# An antibody Fv against a loop-rich face of a rhodanese domain

The surface covered by this antibody was mostly loop, with a short helical stretch in the middle. It offered exposed backbone, proline and phenylalanine rings, and several long polar side chains. It belongs to a rhodanese domain-containing protein from Alphaproteobacteria.

Target sequence: MTKLTAYDAIQHAAAGKITVIDVREAAEVKSSGIAKGALHIPLATLVMKANPQGPDFDARLGQGKPIAVYCAVGGRAGMATQTLQRMGYEAHNIGGFGDWVSAGGPVA

Starting Fv: VH: EVTLKESGPALVKPTQTLTLTCTFSGFSLSSSSFAGGWIRQPPGKALEWLANIWVDDDKQYNPSLKNRLTISKDTSKNQVVLTMTNMDPVDTATYYCARLRVLTFDVWGQGTMVTVSS VL: DIQMTQSPSSLSASVGDRVTITCLASEDIGNKLAWYQQKPGKAPKLLIYAADTLQSGVPSRFSGSGSGTDYTLTISSLQPEDFATYYCQQYKSLPLTFGGGTKVEIK

Backbone model:
């Protein structure tokens, strides 16, 4: 499994070549902001949003791009990454929001 | 319950610009679930992918058609629009719009035949 | 570009026969392969995606298999309504490309 860092994800996101998702809860996002351009998909809703046959599918996950996942510190992102990989996505755990910020990632 | 219907001219002269529309029923183009595309099929021949568009206006084009293609959406009319410039008799085909799911096409319109002839 | 080669280009079979159609990709596509059925005068219909996952509403006599560059669509017991042309499509990389089609004729 190829490891992707927060720094790599920032570069690819700026080029439009990766999809970034924030799996934190809404309150965490309201408190800190979100990686610029990231999709906010709380972990509990991920399966519904990622299922291409379901009514709640988020079509932006299906663009053929790698998916970079972060949460607060990396634990939930690890679970999300495994779930997406089982569903056939190329997914990478890039750690926490702090890793994104520390690597110079833009925040919205 | 989701249906798609193509509309546009059946006959186009060489060098003219083709504009096709695809109307979605039972599904909103403003939905985060929206993605759509266009595929064509010359008579008796294989399918050829043209372009894709997503709810956030991200787009993908078949590079073999260079800069001849433009895909857009009009969310107020619930329509996807394809424009193809400099039409040629080899572009004669049935043109389909389709709903996109992870780069596959799970719901198709009935198709519209476009003939390019002098 | 990834080229998709289907074989055979056409075949004739009887109702009840097991039919196998193959699709060869010019490079590894990682099971990012779909199969479509197209009846004369109609739009294509998605049968299978991810090489082996049956689309909702598709009869279980249809199945997909394969990996890497070699993929197969199987119809376990051919029915009269299965007269159609079948296309594979790769979605590993852009441009999205289709095979040339396999026409299945009922004897």
């Amino acid at each position: 499994m190829t490891k992707l860092t927060a720094y790599d994800a920032i570069q690819h996101a700026a080029a439009g070549k990766i999809t970034v998702i924030d799996v934190r809860e809404a309150a965490e996002v309201k408190s800190s902001g979100i990686a610029k351009g990231a999709l906010h998909i709380p972990l509990a809703t991920l399966v519904m949003k990622a299922n291409p046959q379901g009514p709640d599918f988020d079509a932006r996950l299906g663009q053929g791009k790698p998916i970079a996942v972060y949460c607060a510190v990396g634990g939930r992102a690890g679970m999300a990454t495994q779930t997406l990989q089982r569903m056939g996505y190329e997914a990478h755990n890039i750690g926490g929001f702090g890793d994104w910020v520390s690597a110079g990632g833009p925040v919205a | 319950e989701v249906t798609l219907k193509e509309s546009g001219p059946a006959l186009v002269k060489p060098t003219q610009t083709l504009t096709l529309t695809c109307t979605f029923s039972g599904f909103s183009l403003s939905s985060s679930s929206f993605a759509g595309g266009w595929i064509r099929q010359p008579p008796g021949k294989a399918l050829e992918w043209l372009a894709n568009i997503w709810v956030d206006d991200d787009k993908q084009y078949n590079p073999s058609l260079k800069n001849r293609l433009t895909i857009s959406k009009d969310t107020s009319k619930n329509q996807v629009v394809l424009t193809m410039t400099n039409m040629d008799p080899v572009d004669t085909a049935t043109y389909y719009c389709a709903r996109l799911r992870v780069l596959t096409f799970d719901v198709w319109g009935q198709g519209t035949m476009v003939t390019v002839s002098s | 570009d990834i080229q998709m080669t289907q074989s055979p280009s056409s075949l004739s079979a009887s109702v009840g026969d097991r039919v196998t159609i193959t699709c060869l990709a010019s490079e590894d596509i990682g099971n990012k392969l779909a199969w479509y059925q197209q009846k004369p005068g109609k739009a294509p219909k998605l049968l299978i995606y991810a090489a082996d996952t049956l689309q909702s509403g598709v009869p279980s006599r249809f199945s997909g298999s394969g990996s890497g560059t070699d993929y197969t669509l199987t119809i376990s017991s051919l029915q009269p309504e299965d007269f159609a042309t079948y296309y594979c499509q790769q979605y590993k990389s852009l441009p999205l490309t289709f095979g040339g089609g396999t026409k299945v004729e009922i004897k």

All structures and outcomes here came from computed predictions of the interface, with no structure or affinity measured. HC and LC mark the antibody's heavy and light chains, numbered sequentially rather than by an antibody scheme, and residues without a prefix are the target's. Each step was compared with the template, the best design up to that point.

At the start, the first two heavy-chain loops ran along the target from P55 to K65. CDR-H3 lay against P52, F57 and G62 through G64, while the light chain reached Q53 and G88.

## Step 1: HC S33→W

HC S33, in CDR-H1, hydrogen-bonded to the backbone of P55 and F57. Swapping it for tryptophan was predicted to impair binding severely, and the template was kept. The variant could not be placed reliably on the target, probably because an indole needs far more room than a hydroxyl tucked against backbone.

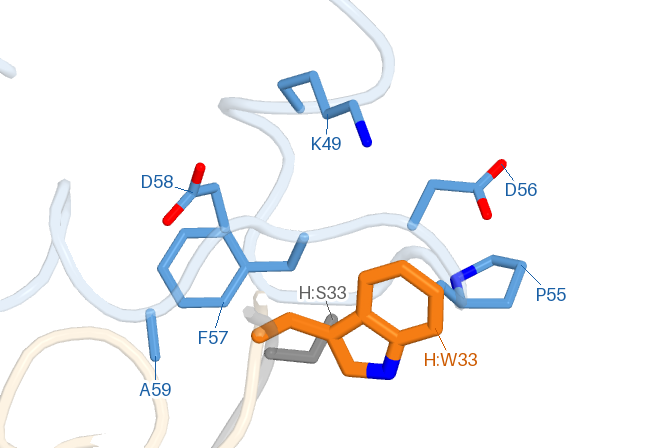
HC S33→W beside P55, D56 and F57, with the old side chain gray, the new one orange and target residues blue. The close-ups each come from a single predicted structure, whose polar contacts are dashed; only those that persist from model to model count as bonds in the text.

## Step 2: HC D58→P and LC K32→H

HC D58, in CDR-H2, rested on Q63 and formed a salt bridge with K65, while LC K32, in CDR-L1, hydrogen-bonded to the G88 backbone. Together the swaps left predicted binding about the same, and neither was kept.

The proline still met Q63, the histidine had no steady partner, and LC Y49 gained contact with P52. Neither lost polar interaction seemed essential, although opposing effects could have cancelled.

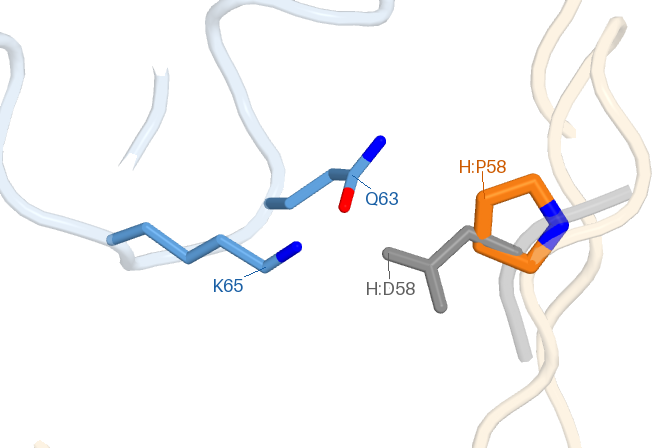
HC D58→P with Q63 and K65.

## Step 3: LC T53→N

LC T53 sat in CDR-L2 without any lasting target contact. Asparagine there was predicted to improve binding, and this became the template.

The new residue did not engage the target either, and hydrogen bonds from HC R101 to the P52 backbone and from LC Y49 to Q53 disappeared. The contacts did not explain the gain.

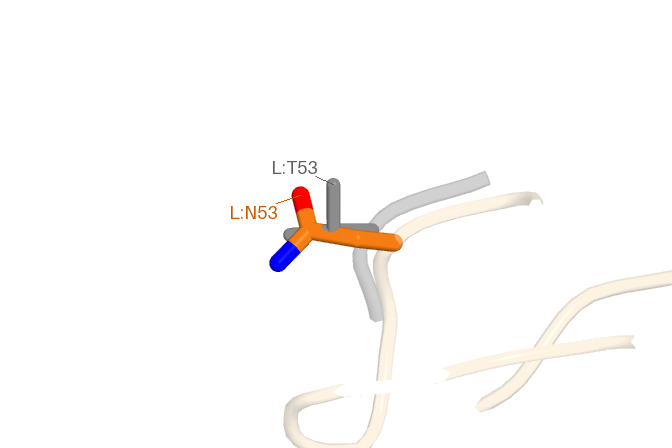
LC T53→N, with no target residue near enough to draw.

## Step 4: HC D56→L

HC D56, in CDR-H2, lay against R60. With leucine in its place, predicted binding was impaired, so the aspartate stayed.

Leucine only grazed R60, and the salt bridge from HC D58 to K65 was lost too. A carboxylate probably suited the neighbourhood of the positively charged arginine better than a branched hydrocarbon did.

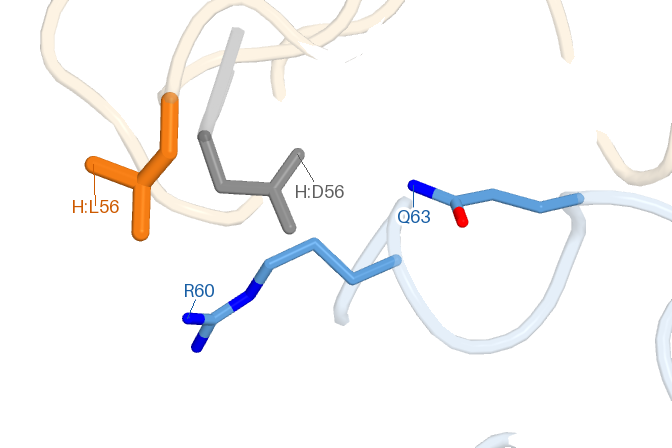
HC D56→L with R60 and Q63.

## Step 5: HC F34→P

HC F34, in CDR-H1, made only glancing contact with A59. The proline swap was predicted to impair binding greatly and was dropped.

No dependable model of the complex emerged. Proline removes a backbone NH and restricts the chain, which, along with the loss of the aromatic ring, may have distorted the loop carrying HC S32 and HC S33.

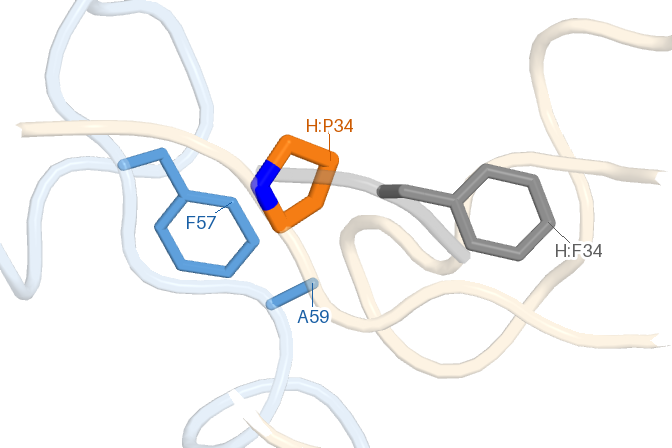
HC F34→P near F57 and A59.

## Step 6: HC S32→I and HC A35→Y

In CDR-H1, HC S32 made a backbone-to-backbone hydrogen bond with A59, which HC A35 just brushed. Predicted binding was badly impaired by the pair, and the template stood.

The variant's position on the target was uncertain. Both swaps added bulk where the chains came close, so crowding was plausible, but neither could be blamed individually.

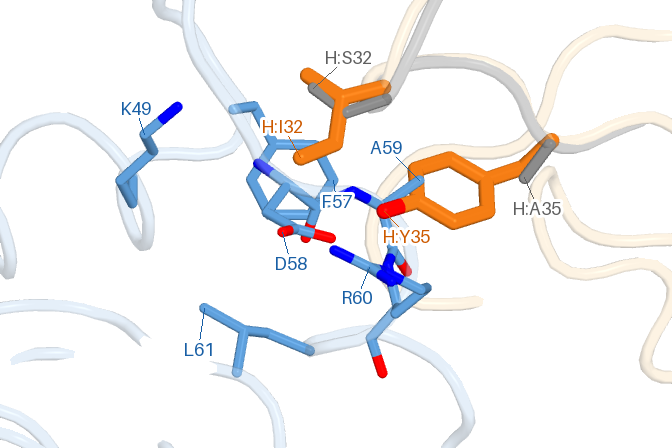
HC S32→I and HC A35→Y laid onto the template's pose, near D58, A59 and R60.

## Step 7: HC S33→Y and HC D58→T

HC S33 bonded to the P55 and F57 backbone. In this template HC D58 hydrogen-bonded to Q63, besides resting on it and pairing with K65. The combination was predicted to impair binding heavily and was discarded.

Tyrosine leaned on D56 and F57 without the serine's hydrogen bonds, and threonine kept only the packing against Q63. Step 1 made the large ring at HC 33 the likelier cause, though this step did not separate the two.

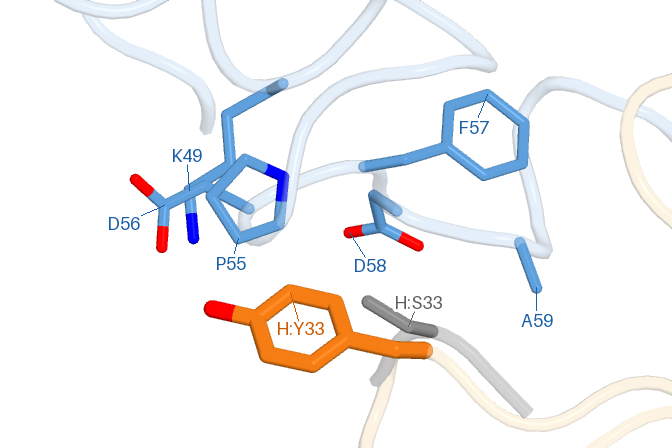
HC S33→Y with P55, D56 and F57.

## Step 8: HC D58→N

This swap turned HC D58, the partner of Q63 and K65, into a neutral amide of nearly the same shape. Binding was predicted to improve, and the asparagine joined LC N53 in the template.

It stayed against Q63 but made neither the hydrogen bond nor the salt bridge, so no new contact accounted for the gain. Perhaps those interactions had not repaid the cost of stripping water from a carboxylate.

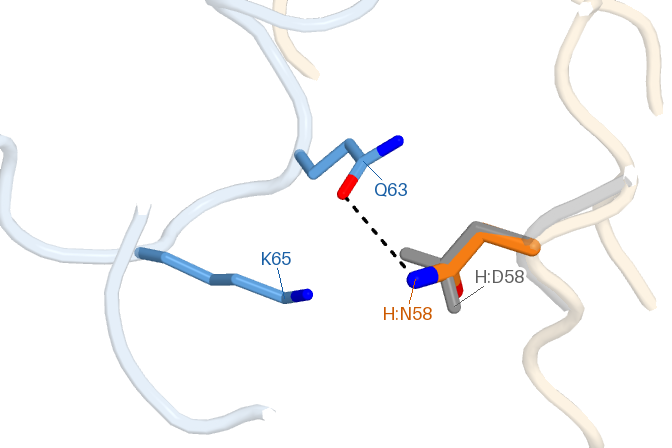
HC D58→N beside Q63 and K65.

## Step 9: HC A35→N

HC A35, in light contact with A59, was now changed alone. Asparagine was predicted to impair binding sharply, so alanine was retained.

No convincing bound arrangement was found. As with the tyrosine-bearing variant of step 6, the position may have had little room for more than a methyl group.

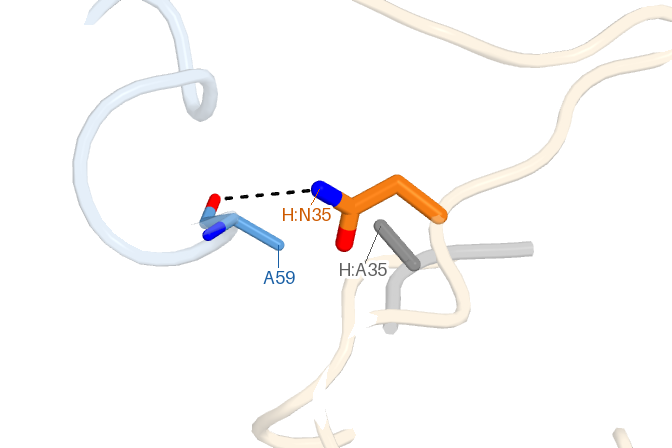
HC A35→N next to A59.

## Step 10: HC N58→Y and LC Y91→K

HC N58 rested on Q63, whereas LC Y91, in CDR-L3, had no regular target contact. This pair was predicted to improve binding, and both swaps entered the template.

The new tyrosine lay against both Q63 and K65, while the new lysine found no steady partner. HC L103 eased away from Q63, and LC K32 lost its bond to G88. A ring spread over the methylene groups of glutamine and lysine could explain the gain, but the light-chain swap may also have contributed.

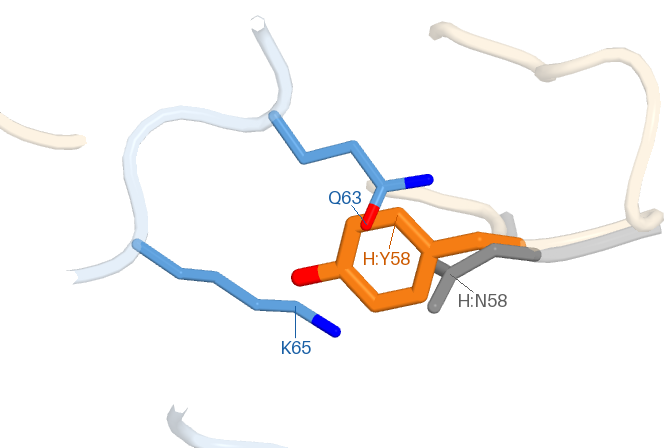
HC N58→Y with Q63 and K65.

## Step 11: HC D56→T and HC L103→H

By now HC D56 hydrogen-bonded to Q63 as well as touching R60, and HC L103, in CDR-H3, skimmed G62, Q63 and G64. A large impairment of binding was predicted, and neither swap was carried forward.

The modelled complex was too uncertain to yield contacts. Losing the acid beside R60 would fit step 4, though a polar ring at HC 103 could also have been responsible.

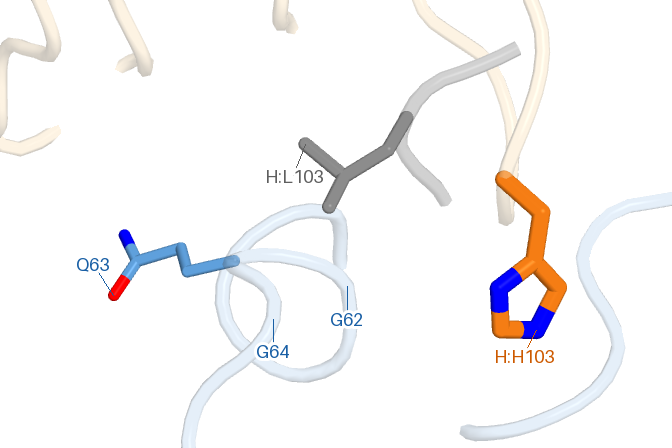
HC L103→H laid onto the template's pose, beside G62, Q63 and G64.

## Step 12: HC R101→W

HC R101, in CDR-H3, lay against F57. Tryptophan there was predicted to impair binding severely, leaving the template unchanged.

The new residue packed against P52 and hydrogen-bonded to its backbone, and LC Y49 regained its bond to Q53. However, the F57 contact went, as did that between HC V102 and G62. The rigid indole may have drawn CDR-H3 out of a better seating, at a cost the added hydrogen bonds could not cover.

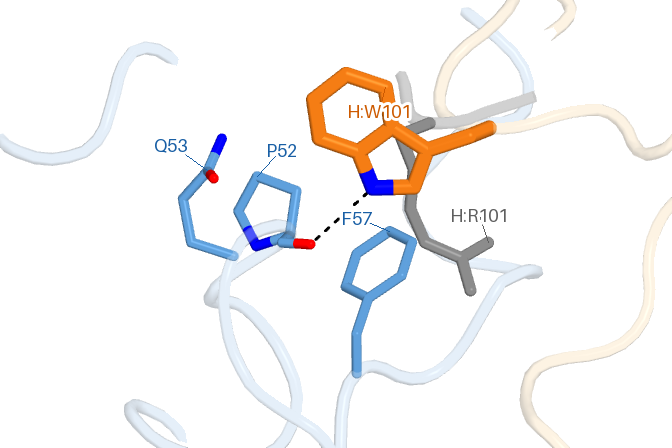
HC R101→W among P52, Q53 and F57.

## Step 13: HC Y58→F

This swap removed only the hydroxyl from HC Y58, which covered Q63 and K65. Predicted binding hardly moved, and tyrosine remained in the template.

Phenylalanine made the same contacts, suggesting that whatever tyrosine contributed came through its ring.

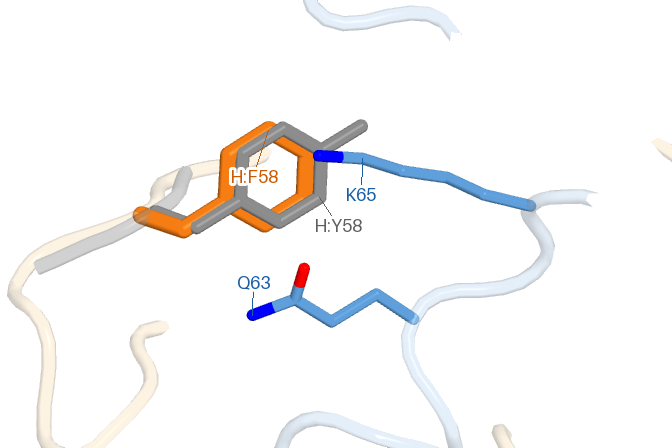
HC Y58→F beside Q63 and K65.

## Step 14: HC Q60→S

HC Q60 reached from CDR-H2 to hydrogen-bond with the Q63 backbone. Shortening it to serine was predicted to impair binding, and glutamine was kept.

Serine made no lasting target contact, presumably for lack of reach. HC W54 gained contact with G62 and LC K32 recovered its bond to G88, apparently without making up the loss.

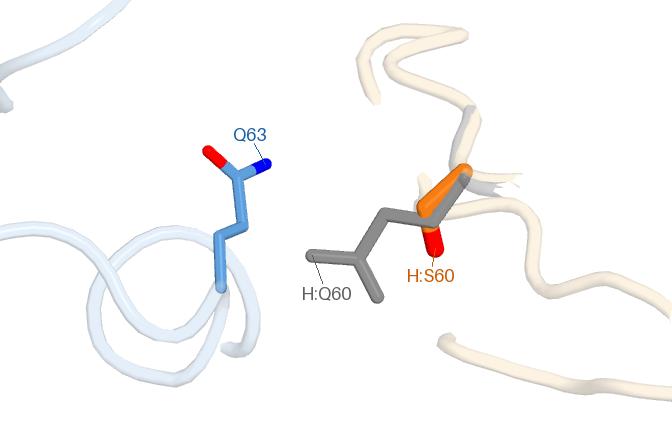
HC Q60→S with Q63.

## Step 15: HC W54→L

HC W54, in CDR-H2, lay across A59 and Q63 and hydrogen-bonded to the A59 backbone. With leucine, binding was predicted to be greatly impaired, and the swap was set aside.

The variant had no well-defined placement on the target. Leucine is hydrophobic but lacks both the broad face and the NH donor of an indole, and the site probably used both.

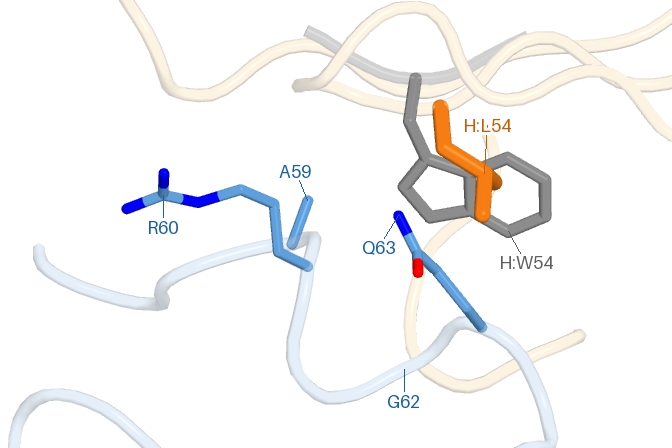
HC W54→L laid onto the template's pose, near A59, G62 and Q63.

## Step 16: HC L103→F

HC L103, in marginal contact with G62, Q63 and G64, was changed alone to phenylalanine. This was predicted to impair binding, so leucine stayed.

The ring made fuller contact with Q63 and G64, but HC V102 lost G62, as in step 12. Extra bulk may have been accommodated at the expense of that neighbour.

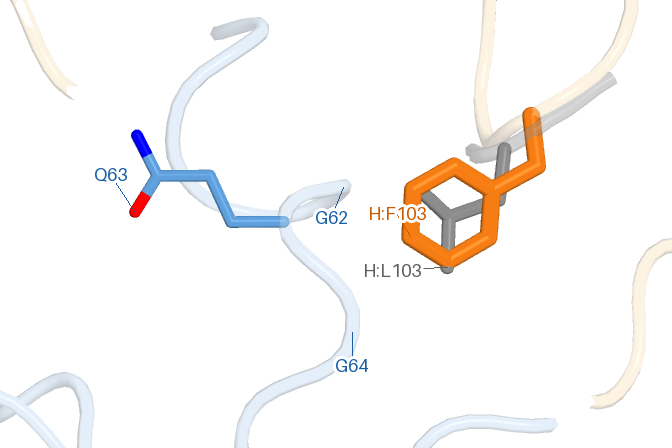
HC L103→F with G62, Q63 and G64.

## Step 17: HC S33→T

In this template HC S33 hydrogen-bonded to the F57 backbone, and threonine added a methyl beside its hydroxyl. The swap was predicted to impair binding and was not adopted.

Threonine pressed against D56 and F57 without making the hydrogen bond. The methyl probably kept the hydroxyl out of position, consistent with the larger losses in variants carrying tryptophan or tyrosine here.

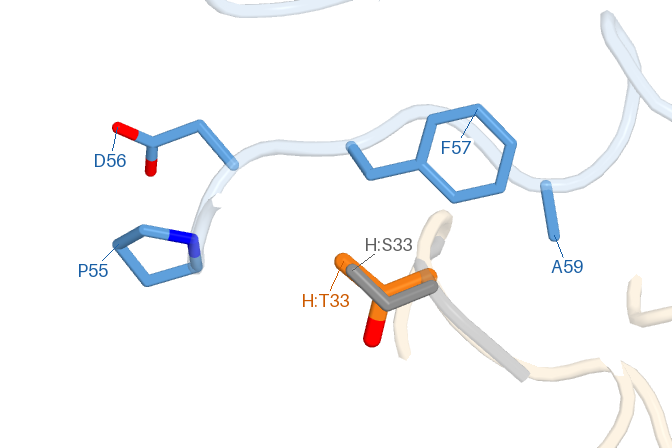
HC S33→T near P55, D56 and F57.

## The combined swaps: HC D58→Y, LC T53→N and LC Y91→K

The best design was the template formed at step 10. It was predicted to bind far better than the start, and its interface was modelled with confidence.

Final Fv: VH: EVTLKESGPALVKPTQTLTLTCTFSGFSLSSSSFAGGWIRQPPGKALEWLANIWVDDYKQYNPSLKNRLTISKDTSKNQVVLTMTNMDPVDTATYYCARLRVLTFDVWGQGTMVTVSS VL: DIQMTQSPSSLSASVGDRVTITCLASEDIGNKLAWYQQKPGKAPKLLIYAADNLQSGVPSRFSGSGSGTDYTLTISSLQPEDFATYYCQQKKSLPLTFGGGTKVEIK

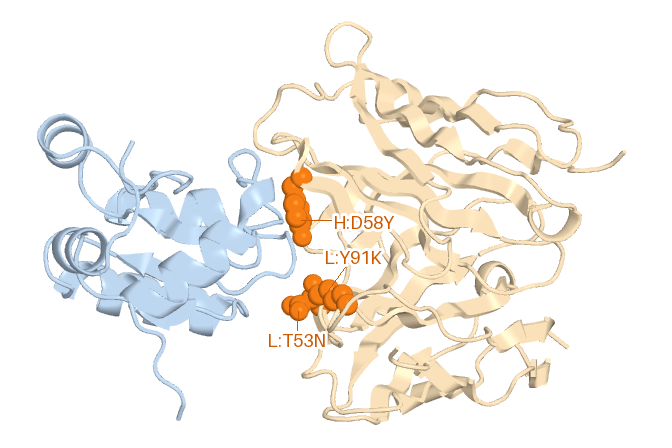
The whole final complex, with the target pale blue, the antibody pale orange and the side chains that differ from the start as orange spheres.

## What this target wants from a binder

The predictions favored a heavy-chain interface built on hydrogen bonds to exposed target backbone: HC S33 to F57, the HC S32 main chain and HC W54 to A59, and HC Q60 to Q63. That meant a small hydroxyl at HC 33, an indole at HC 54 and a long polar side chain at HC 60.

Around these, they favored aspartate at HC 56, which flanked R60 together with HC V55, and arginine at HC 101 against F57, with HC V102 seated on P52, F57 and G62. HC 58 was the adaptable position. It needed no negative charge despite the nearby K65, and tyrosine and phenylalanine served about equally. LC N53 and LC K91 had no steady contacts from which to draw a rule, and only the former was tested alone.

The predictions argued against adding bulk or proline to CDR-H1 and against putting rings at HC 101 or HC 103. Even residues that scarcely met the target, such as HC F34 and HC A35, were best left as they were.